Side-chain replacements in a minibinder against an ArsR family regulator

The target is a DNA-binding transcriptional regulator of the ArsR family, from an unclassified Ochrobactrum. The site considered here spans several helices and adjoining loops, and presents aliphatic and aromatic side chains alongside charged ones.

The target sequence is: MSENDIFKALADPTRRAIYEKLATGSLNASALREGMEISQPAMSQHLAVLRGASLVREEKRGRFVNYEVDPDGLALMAQWLMKYRAYWPARIDALKDLLKDMDQ

The starting design is a helical minibinder of 77 residues: MDEELKAFREFAEEPAKVFKEAKHPADKEFERIAEKVREAEEVEDEKEKIRLAARIAVDLTRVMDRNAKIFKELLSQ

Modelled complex:
């Protein structure tokens, strides 16, 4: 699982909206679709991408499947951010130069 | 989830400092994210903490996407 998978999964506005809905509580696919104008097959595909990035996991509740935030995806994102943070001091001068150009 | 939240806060605080020095408006976006992390760190319920961390992760990706040119430069090796 690469850090690019997590950011690619959340680059899509629809997948961000799905993930934000799950951040309010676990939901089945039908409940997730409420207020969204997407088909059931499209929702299934978005959920598969989010599951593949370890951002979402399935929870079986009797005959129903609920989806919930998977903390593993958040841990992978945090690990990536800490690795990136360690690299940050070497890039600080480049960032300052870039921001000077944008300031104009 | 406390380690993850610490990583999110520390990451948001570093770009916020640089953007603030450069007077770039992204400083306020990262400061808002850091505030959300500090609030989430005080939540006792682990499930609610995970939910808040997920919303913060979305906010981080949204801000990084909005400033993609800058973060592409910083993330390149």
């Amino acid at each position: 699982m690469s850090e690019n998978d997590i950011f690619k999964a959340l680059a899509d506005p629809t997948r961000r909206a799905i993930y934000e809905k799950l951040a309010t509580g676990s939901l089945n696919a039908s409940a997730l679709r409420e207020g969204m104008e997407i088909s059931q097959p499209a929702m299934s595909q978005h959920l598969a991408v989010l599951r593949g990035a370890s951002l979402v996991r399935e929870e079986k509740r009797g005959r129903f499947v609920n989806y919930e935030v998977d903390p593993d995806g958040l841990a992978l994102m945090a690990q990536w951010l800490m690795k990136y943070r360690a690299y940050w001091p070497a890039r600080i001068d480049a960032l300052k130069d870039l921001l000077k150009d944008m300031d104009q | 989830m406390d380690e993850e939240l610490k990583a999110f806060r520390e990451f948001a605080e570093e770009p916020a400092k640089v953007f603030k020095e450069a007077k770039h408006p992204a400083d306020k976006e990262f400061e808002r994210i850091a505030e959300k992390v500090r609030e989430a760190e005080e939540v006792e319920d682990e499930k609610e903490k995970i939910r808040l961390a997920a919303r913060i992760a979305v906010d981080l990706t949204r801000v990084m996407d909005r400033n993609a040119k800058i973060f592409k430069e910083l993330l390149s090796q």

All structures and outcomes described here are computed predictions, and real binding may behave differently. Each step makes one or more replacements in the best design so far, called the reference, and is judged against it. Replacements always refer to the binder. At the outset, binder helix 1 runs along the target from L74 to L99, helix 3 lies against target residues including R16, Y19, E20 and M77, and helix 4 meets the target's C-terminal region.

The first step is E14L/D65E, and predicted affinity stays about the same. In helix 1, leucine rests against target W88 as the glutamate does. In helix 3, the longer acid at position 65 keeps the salt bridge to target R16, while binder T61 loses touch with target F7. Each new side chain appears to repeat the work of the old one, and the starting design remains the reference.

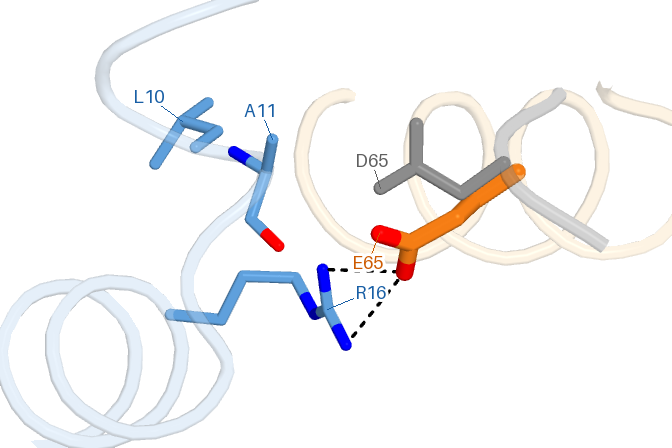
D65E is shown with the old side chain in gray, the new one in orange, and target L10, A11 and R16 in blue. Dashes in these pictures mark polar contacts in a single prediction; the text goes by what most predictions agree on, which may be fewer bonds.

If F11M/T61I is made, the reference is expected to remain the better binder. Methionine at position 11 of helix 1 retains target L81 and reaches W88, and isoleucine in helix 3 keeps the threonine's partners, target F7 and L10. Elsewhere, binder R51 gains target T24 and binder L60 parts from target M77. These exchanges do not clearly explain the decline, and the pair is dropped.

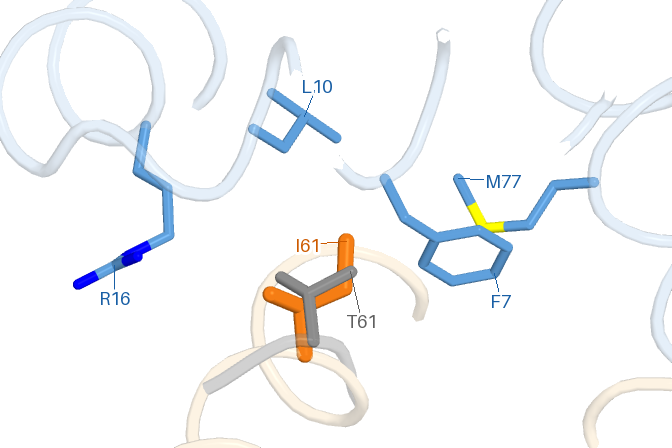
T61I is shown with target F7, L10, R16 and M77.

With F8L/A53E, the complex is predicted to be far less stable. Binder F8, in helix 1, sits among target L74, M77, A78 and L81, whereas leucine reaches only L81. In helix 3, an alanine that just grazes target L74 becomes a glutamate pressed against it. Binder M1 also loses target P71 and L74, and binder V58 loses target E20. An underfilled hydrophobic patch and a charge against a nonpolar side chain are both plausible causes, and neither replacement is kept.

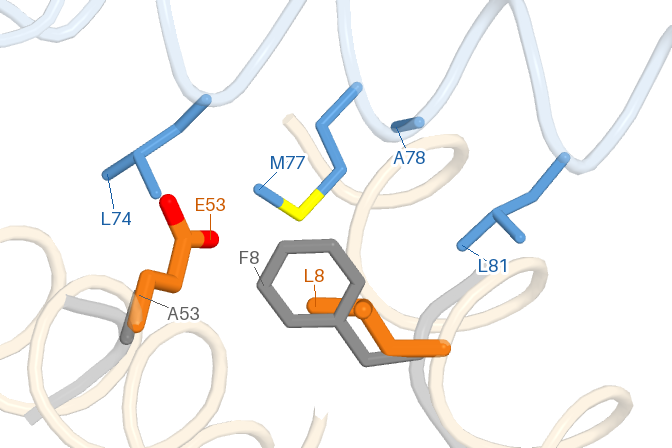
F8L/A53E is shown with target L74, M77, A78 and L81.

The affinity of the F8Y/L75M variant is estimated to be close to that of the reference, which stands. Tyrosine keeps a ring against target M77, A78 and L81 and forms a hydrogen bond to the backbone of target L74. Methionine in helix 4 retains target Y84 but gives up W80. The new hydrogen bond may do little more than repay the cost of taking a hydroxyl out of water.

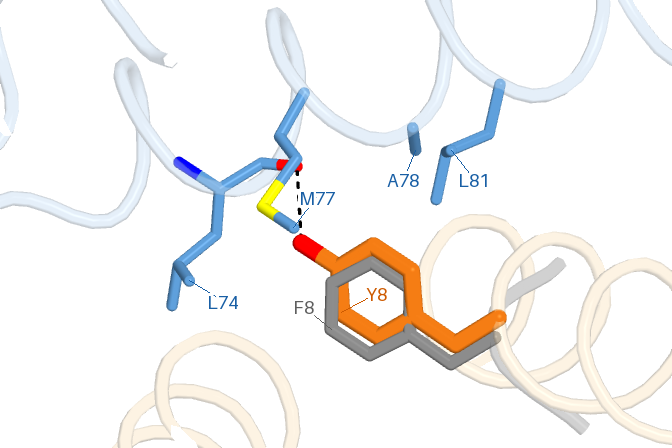
F8Y is shown with target L74, M77, A78 and L81.

When L75F/S76G is modelled, the stability of the complex is essentially unaffected. At position 75, phenylalanine keeps target Y84 and trades W80 for Y87 and W88. Glycine, at the end of helix 4, loses the serine's backbone hydrogen bond to target R91. The changes may offset each other, or this end of the helix may contribute little, and the reference is unchanged.

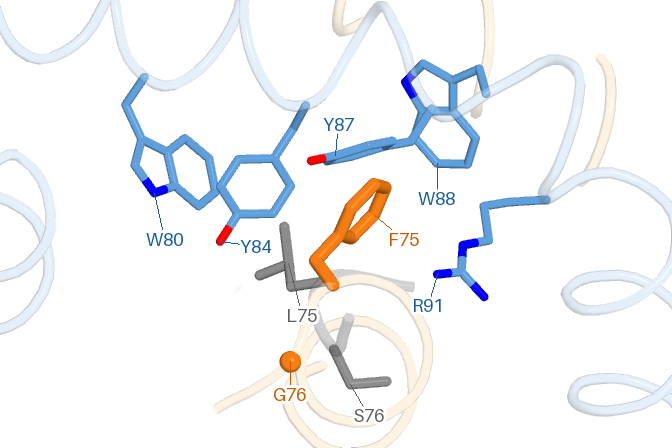
L75F/S76G is shown with target W80, Y84, Y87, W88 and R91.

For V58A, the prediction is that binding is about level. The valine in helix 3 lies against target R16, Y19 and E20. Alanine touches only E20, but binder T61 now meets target R16. This lone replacement suggests that the valine's extra bulk is dispensable, although removing it brings no advantage and V58 stays.

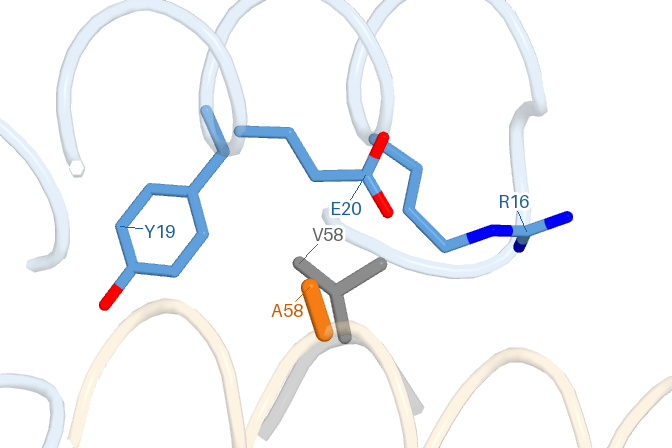
V58A is shown with target R16, Y19 and E20.

Predicted affinity for the F8Y/S76D variant remains much the same. Tyrosine again preserves most of the ring's packing and bonds to the backbone of target L74. Aspartate at position 76 finds no lasting partner in place of target R91, and binder E21 loses its salt bridge to target K96. The pair is not adopted, but it supports the view that position 8 accepts tyrosine and that the S76 hydrogen bond is not essential.

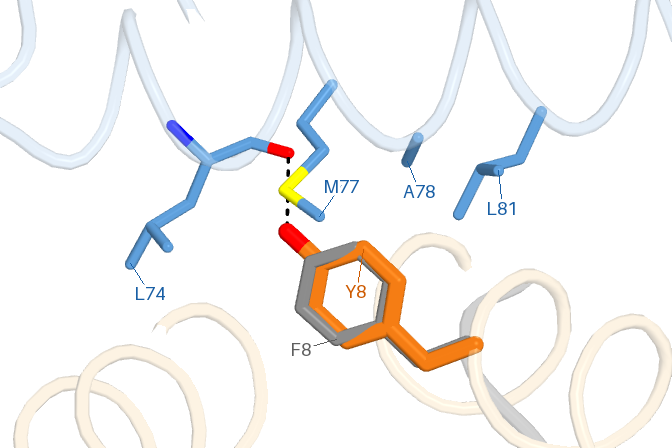
F8Y is drawn beside target L74, M77, A78 and L81.

If R51Y/D65S is made, the reference is expected to be outperformed. Arginine at position 51 of helix 3 touches target A23, whereas tyrosine extends across A23, T24 and G25, where a target helix runs into a loop. A flat ring plausibly suits this surface of small residues. Serine gives up the salt bridge to target R16 and only brushes A11 and R16, while binder R62 settles against R16 and binder L74 leaves target W88. The gain cannot be assigned to either replacement alone, and both enter the reference.

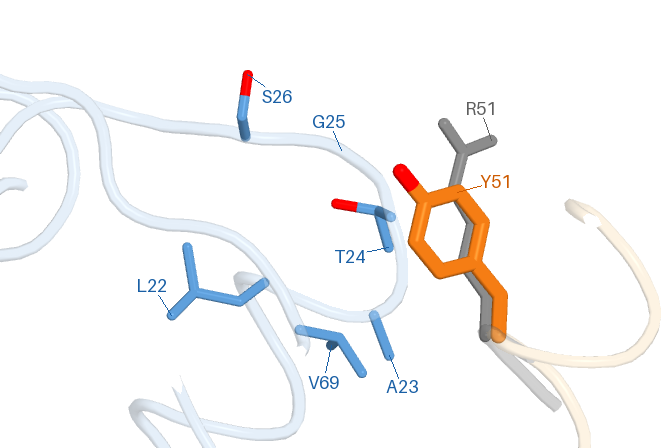
R51Y is shown with target L22, A23, T24, G25, S26 and V69.

Should the binder acquire Y51T/L74Y, the complex is predicted to be about as stable as before. Threonine covers only target A23 but forms a hydrogen bond to its backbone, which may compensate for the lost ring. In helix 4, tyrosine lies against target W88 and R91, replacing the leucine's contact with L95 and its backbone hydrogen bond to R91. Binder I50 also loses target P71. The reference keeps Y51 and L74.

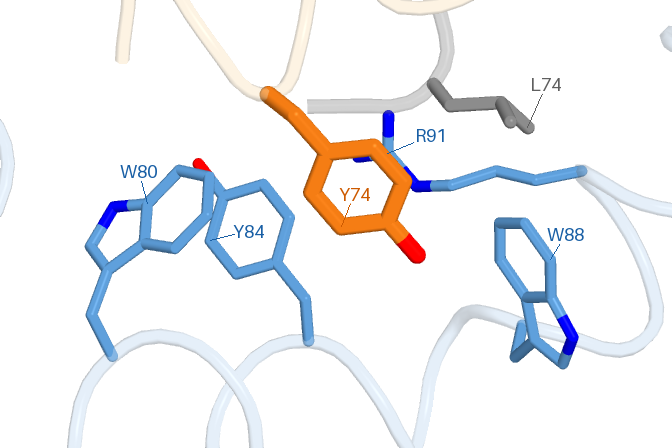
L74Y is shown with target W80, Y84, W88 and R91, with the old binder laid onto the new pose.

The affinity of the F8H/V58T variant is estimated to be lower than that of the reference. Histidine keeps target M77 and L81 but loses L74 and A78, and threonine loses target Y19. Nearby packing shifts, with binder L60 moving from target M77 to L81. Since alanine is tolerated at position 58, the smaller, more polar ring at position 8 is the likelier cause, though a cost from the threonine hydroxyl cannot be excluded. Neither is kept.

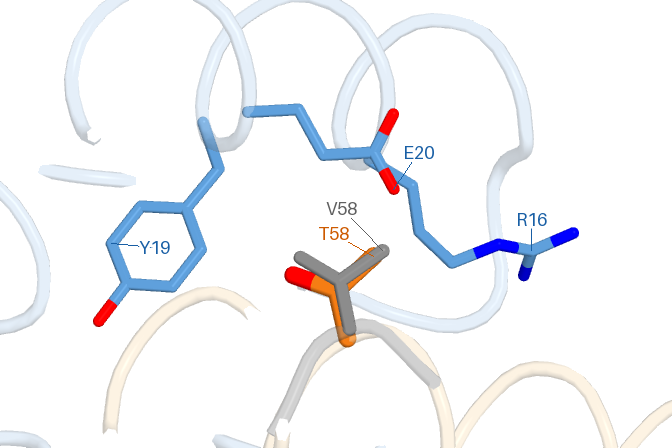
V58T is shown with target R16, Y19 and E20.

When P15N is modelled, the complex is stabilized. By this stage the proline in helix 1 has no persistent contact with the target. Asparagine rests on target W88, and binder V18 comes against the same ring. Proline lacks the backbone amide hydrogen used in helical hydrogen bonding, so removing it may let helix 1 settle more favorably, whatever the asparagine side chain itself adds. N15 is carried forward.

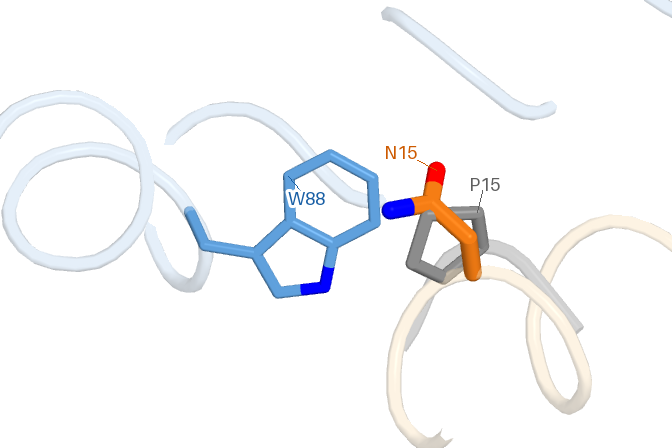
P15N is shown with target W88.

For I70V/L74Y, both in helix 4, computed binding is roughly flat. Position 70 exchanges target L98, L99 and M102 for L95. Binder L74 touches target Y84 in the current reference, and tyrosine adds F7, W80 and L81, while binder E73 gains target Y87. The tyrosine's partners differ from those it has in Y51T/L74Y, which suggests that helix 4 has no single preferred placement. The reference is retained.

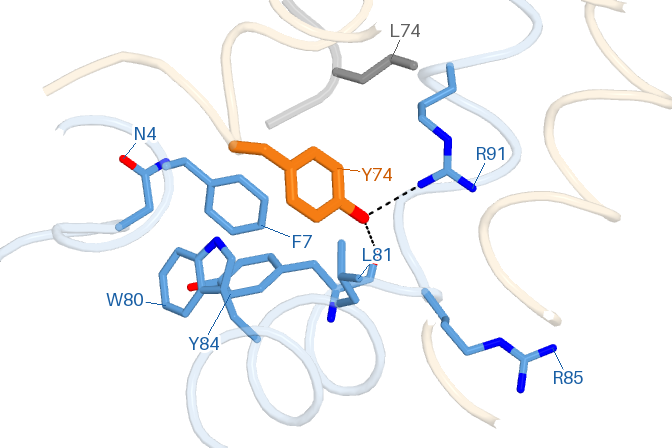
L74Y is shown with target N4, F7, W80, L81, Y84, R85 and R91, with the old binder superimposed on the new pose.

Predicted affinity for the Y51F/L75F variant shows little change. Phenylalanine covers target A23, T24 and G25 just as tyrosine does, so this contact does not appear to need the hydroxyl. Position 75 goes from a glancing contact with target W80 to none that persists, and binder V18 loses target W88. Neither replacement is adopted.

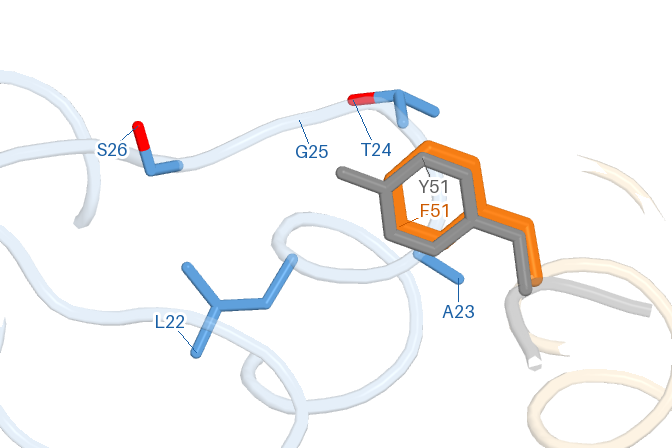
Y51F is shown with target L22, A23, T24, G25 and S26.

If L60I/R62Q is made in helix 3, the variant is expected roughly to match the reference, which stays in place. Isoleucine preserves the contact with target M77. Glutamine still lies against target R16, but lacks both the arginine's salt bridge to target E20 and its like-charge approach to R16. The lost attraction and the relieved repulsion may cancel. Binder E10 also ceases to pack against target R85.

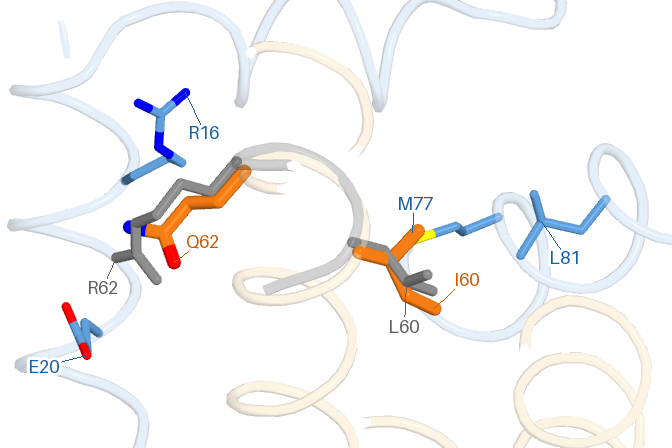
L60I/R62Q is shown with target R16, E20, M77 and L81.

With E14Y/F19Q in helix 1, the complex is predicted to be more stable. The glutamate touches target W88 and forms a hydrogen bond with it, whereas tyrosine spans W88 and P89 and bonds to the backbone of P89. Aromatic rings pack well on tryptophan and proline, and a loop can leave backbone groups free for a hydroxyl. Glutamine at position 19 gives up target L99. Among other shifts, binder F11, F71 and E73 gain target W88, P89 and Y87 respectively, and binder I70 leaves target M102. Closer engagement of this loop is a plausible explanation, although the replacements are not tested separately. Both join the reference.

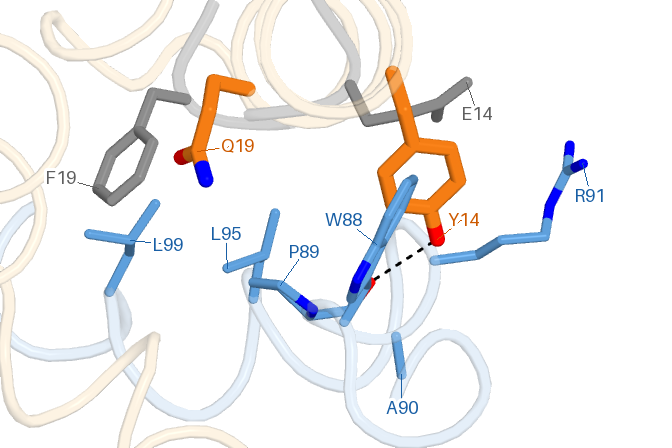
E14Y/F19Q is shown with target W88, P89, A90, R91, L95 and L99.

The affinity of the A22Y/E73M variant is estimated to be far below that of the reference. In helix 1, an alanine that skims target I92 becomes a tyrosine against K96 and L99. In helix 4, position 73 leaves target Y87 for A94, L95 and L98. Meanwhile binder Y14 loses its hydrogen bond to target P89, binder F71 leaves P89 for target F7, and binder L74 loses target W80. The new contacts seem to come at the expense of the arrangement around the loop, and the pair is discarded.

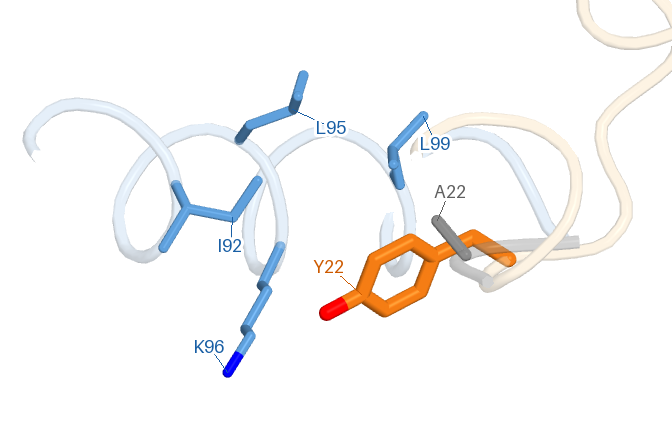
A22Y is shown with target I92, L95, K96 and L99.

When F8K/F11L is modelled, the complex is severely destabilized. In the reference, binder F8 lies among target L74, M77, A78 and L81, and binder F11 bridges target L81 and W88. The variant cannot be placed reliably on the target, so its contacts are unknown. Removing both rings and bringing a charge to a hydrophobic surface is a reasonable but unconfirmed explanation. Both phenylalanines stay.

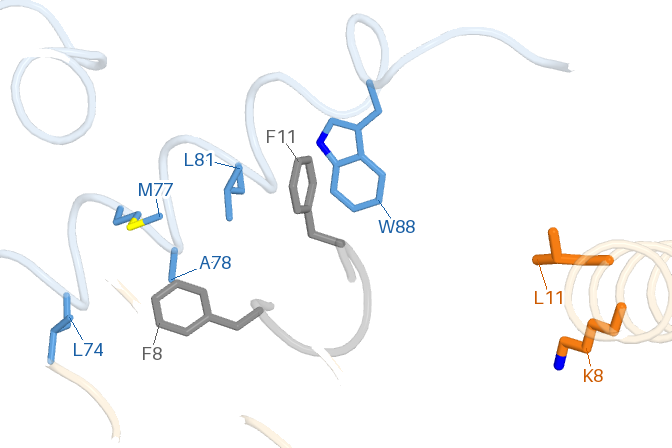
F8K/F11L is shown with target L74, M77, A78, L81 and W88, with the variant laid onto the earlier design's pose.

For I50K/F71L, the prediction is that binding falls sharply. Lysine in helix 3 keeps the isoleucine's contact with target P71, touches V69 and bonds to its backbone, but also brings a positive charge near target R57. Leucine in helix 4 loses the phenylalanine's contact with target P89. Binder Y14 again loses its hydrogen bond to P89, and binder Y51 and T61 lose target T24 and F7 respectively. Charge repulsion, a looser hold on the loop, or both may be responsible, and the reference stands.

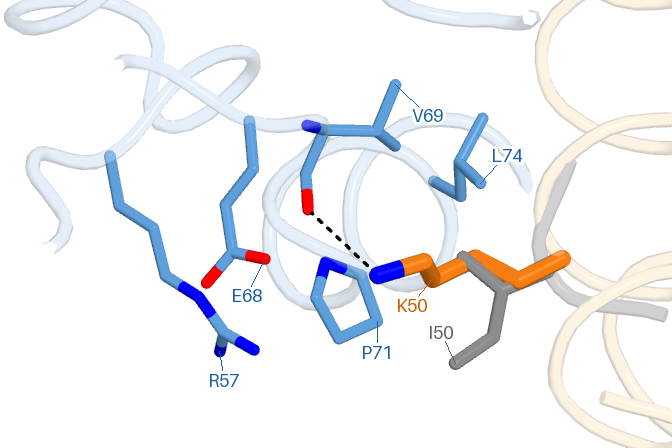
I50K is shown with target R57, E68, V69, P71 and L74.

The best design overall carries E14Y/P15N/F19Q/R51Y/D65S. It is predicted to bind far better than the starting design, and its interface is modelled with confidence.

Its sequence is: MDEELKAFREFAEYNAKVQKEAKHPADKEFERIAEKVREAEEVEDEKEKIYLAARIAVDLTRVMSRNAKIFKELLSQ

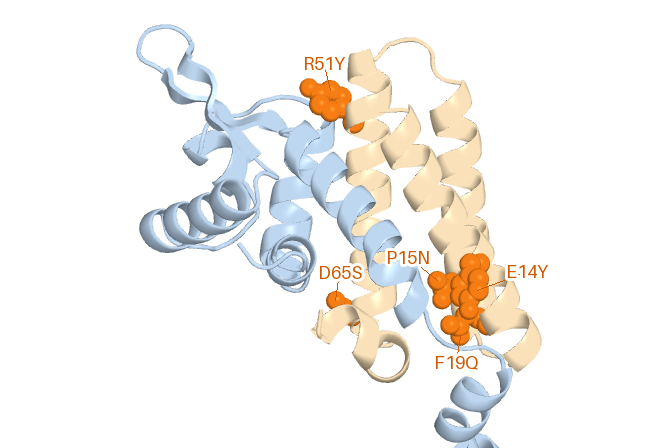
The whole final complex is shown with the target in pale blue, the binder in pale orange, and the side chains that differ from the start as orange spheres.

Taken together, the predictions favor a binder with an aromatic face on helix 1. Position 8 suits phenylalanine or tyrosine against target L74, M77, A78 and L81. Phenylalanine at position 11 links that patch to target W88, and tyrosine at position 14, introduced together with glutamine at 19, reaches target W88 and the backbone of P89. At position 15, asparagine is preferred to proline. It has no direct target contact in the final complex, which is consistent with an effect on the helix itself.

In helix 3, the favored design has a nonpolar residue at position 50 against target P71, a ring at 51 over target A23 to G25 accompanied by serine at 65, and an aliphatic side chain at 60 against target M77. Threonine at 51 also appears acceptable, and positions 58 and 62 allow some latitude. In helix 4, binder F71 rests on target P89, while the replacements tried at 70, 74, 75 and 76 occur in variants with little predicted change.

The predictions argue against a smaller or charged residue at position 8, an acid at 53 against target L74, a base at 50 near target R57, and replacements at 22, 71 or 73 that disturb the contacts around target P89. Each of these cautions is inferred from paired replacements. Additional contacts alone do not reliably help, and the predictions favor designs that keep the target's hydrophobic patch around L81 filled and its loop at W88 and P89 engaged.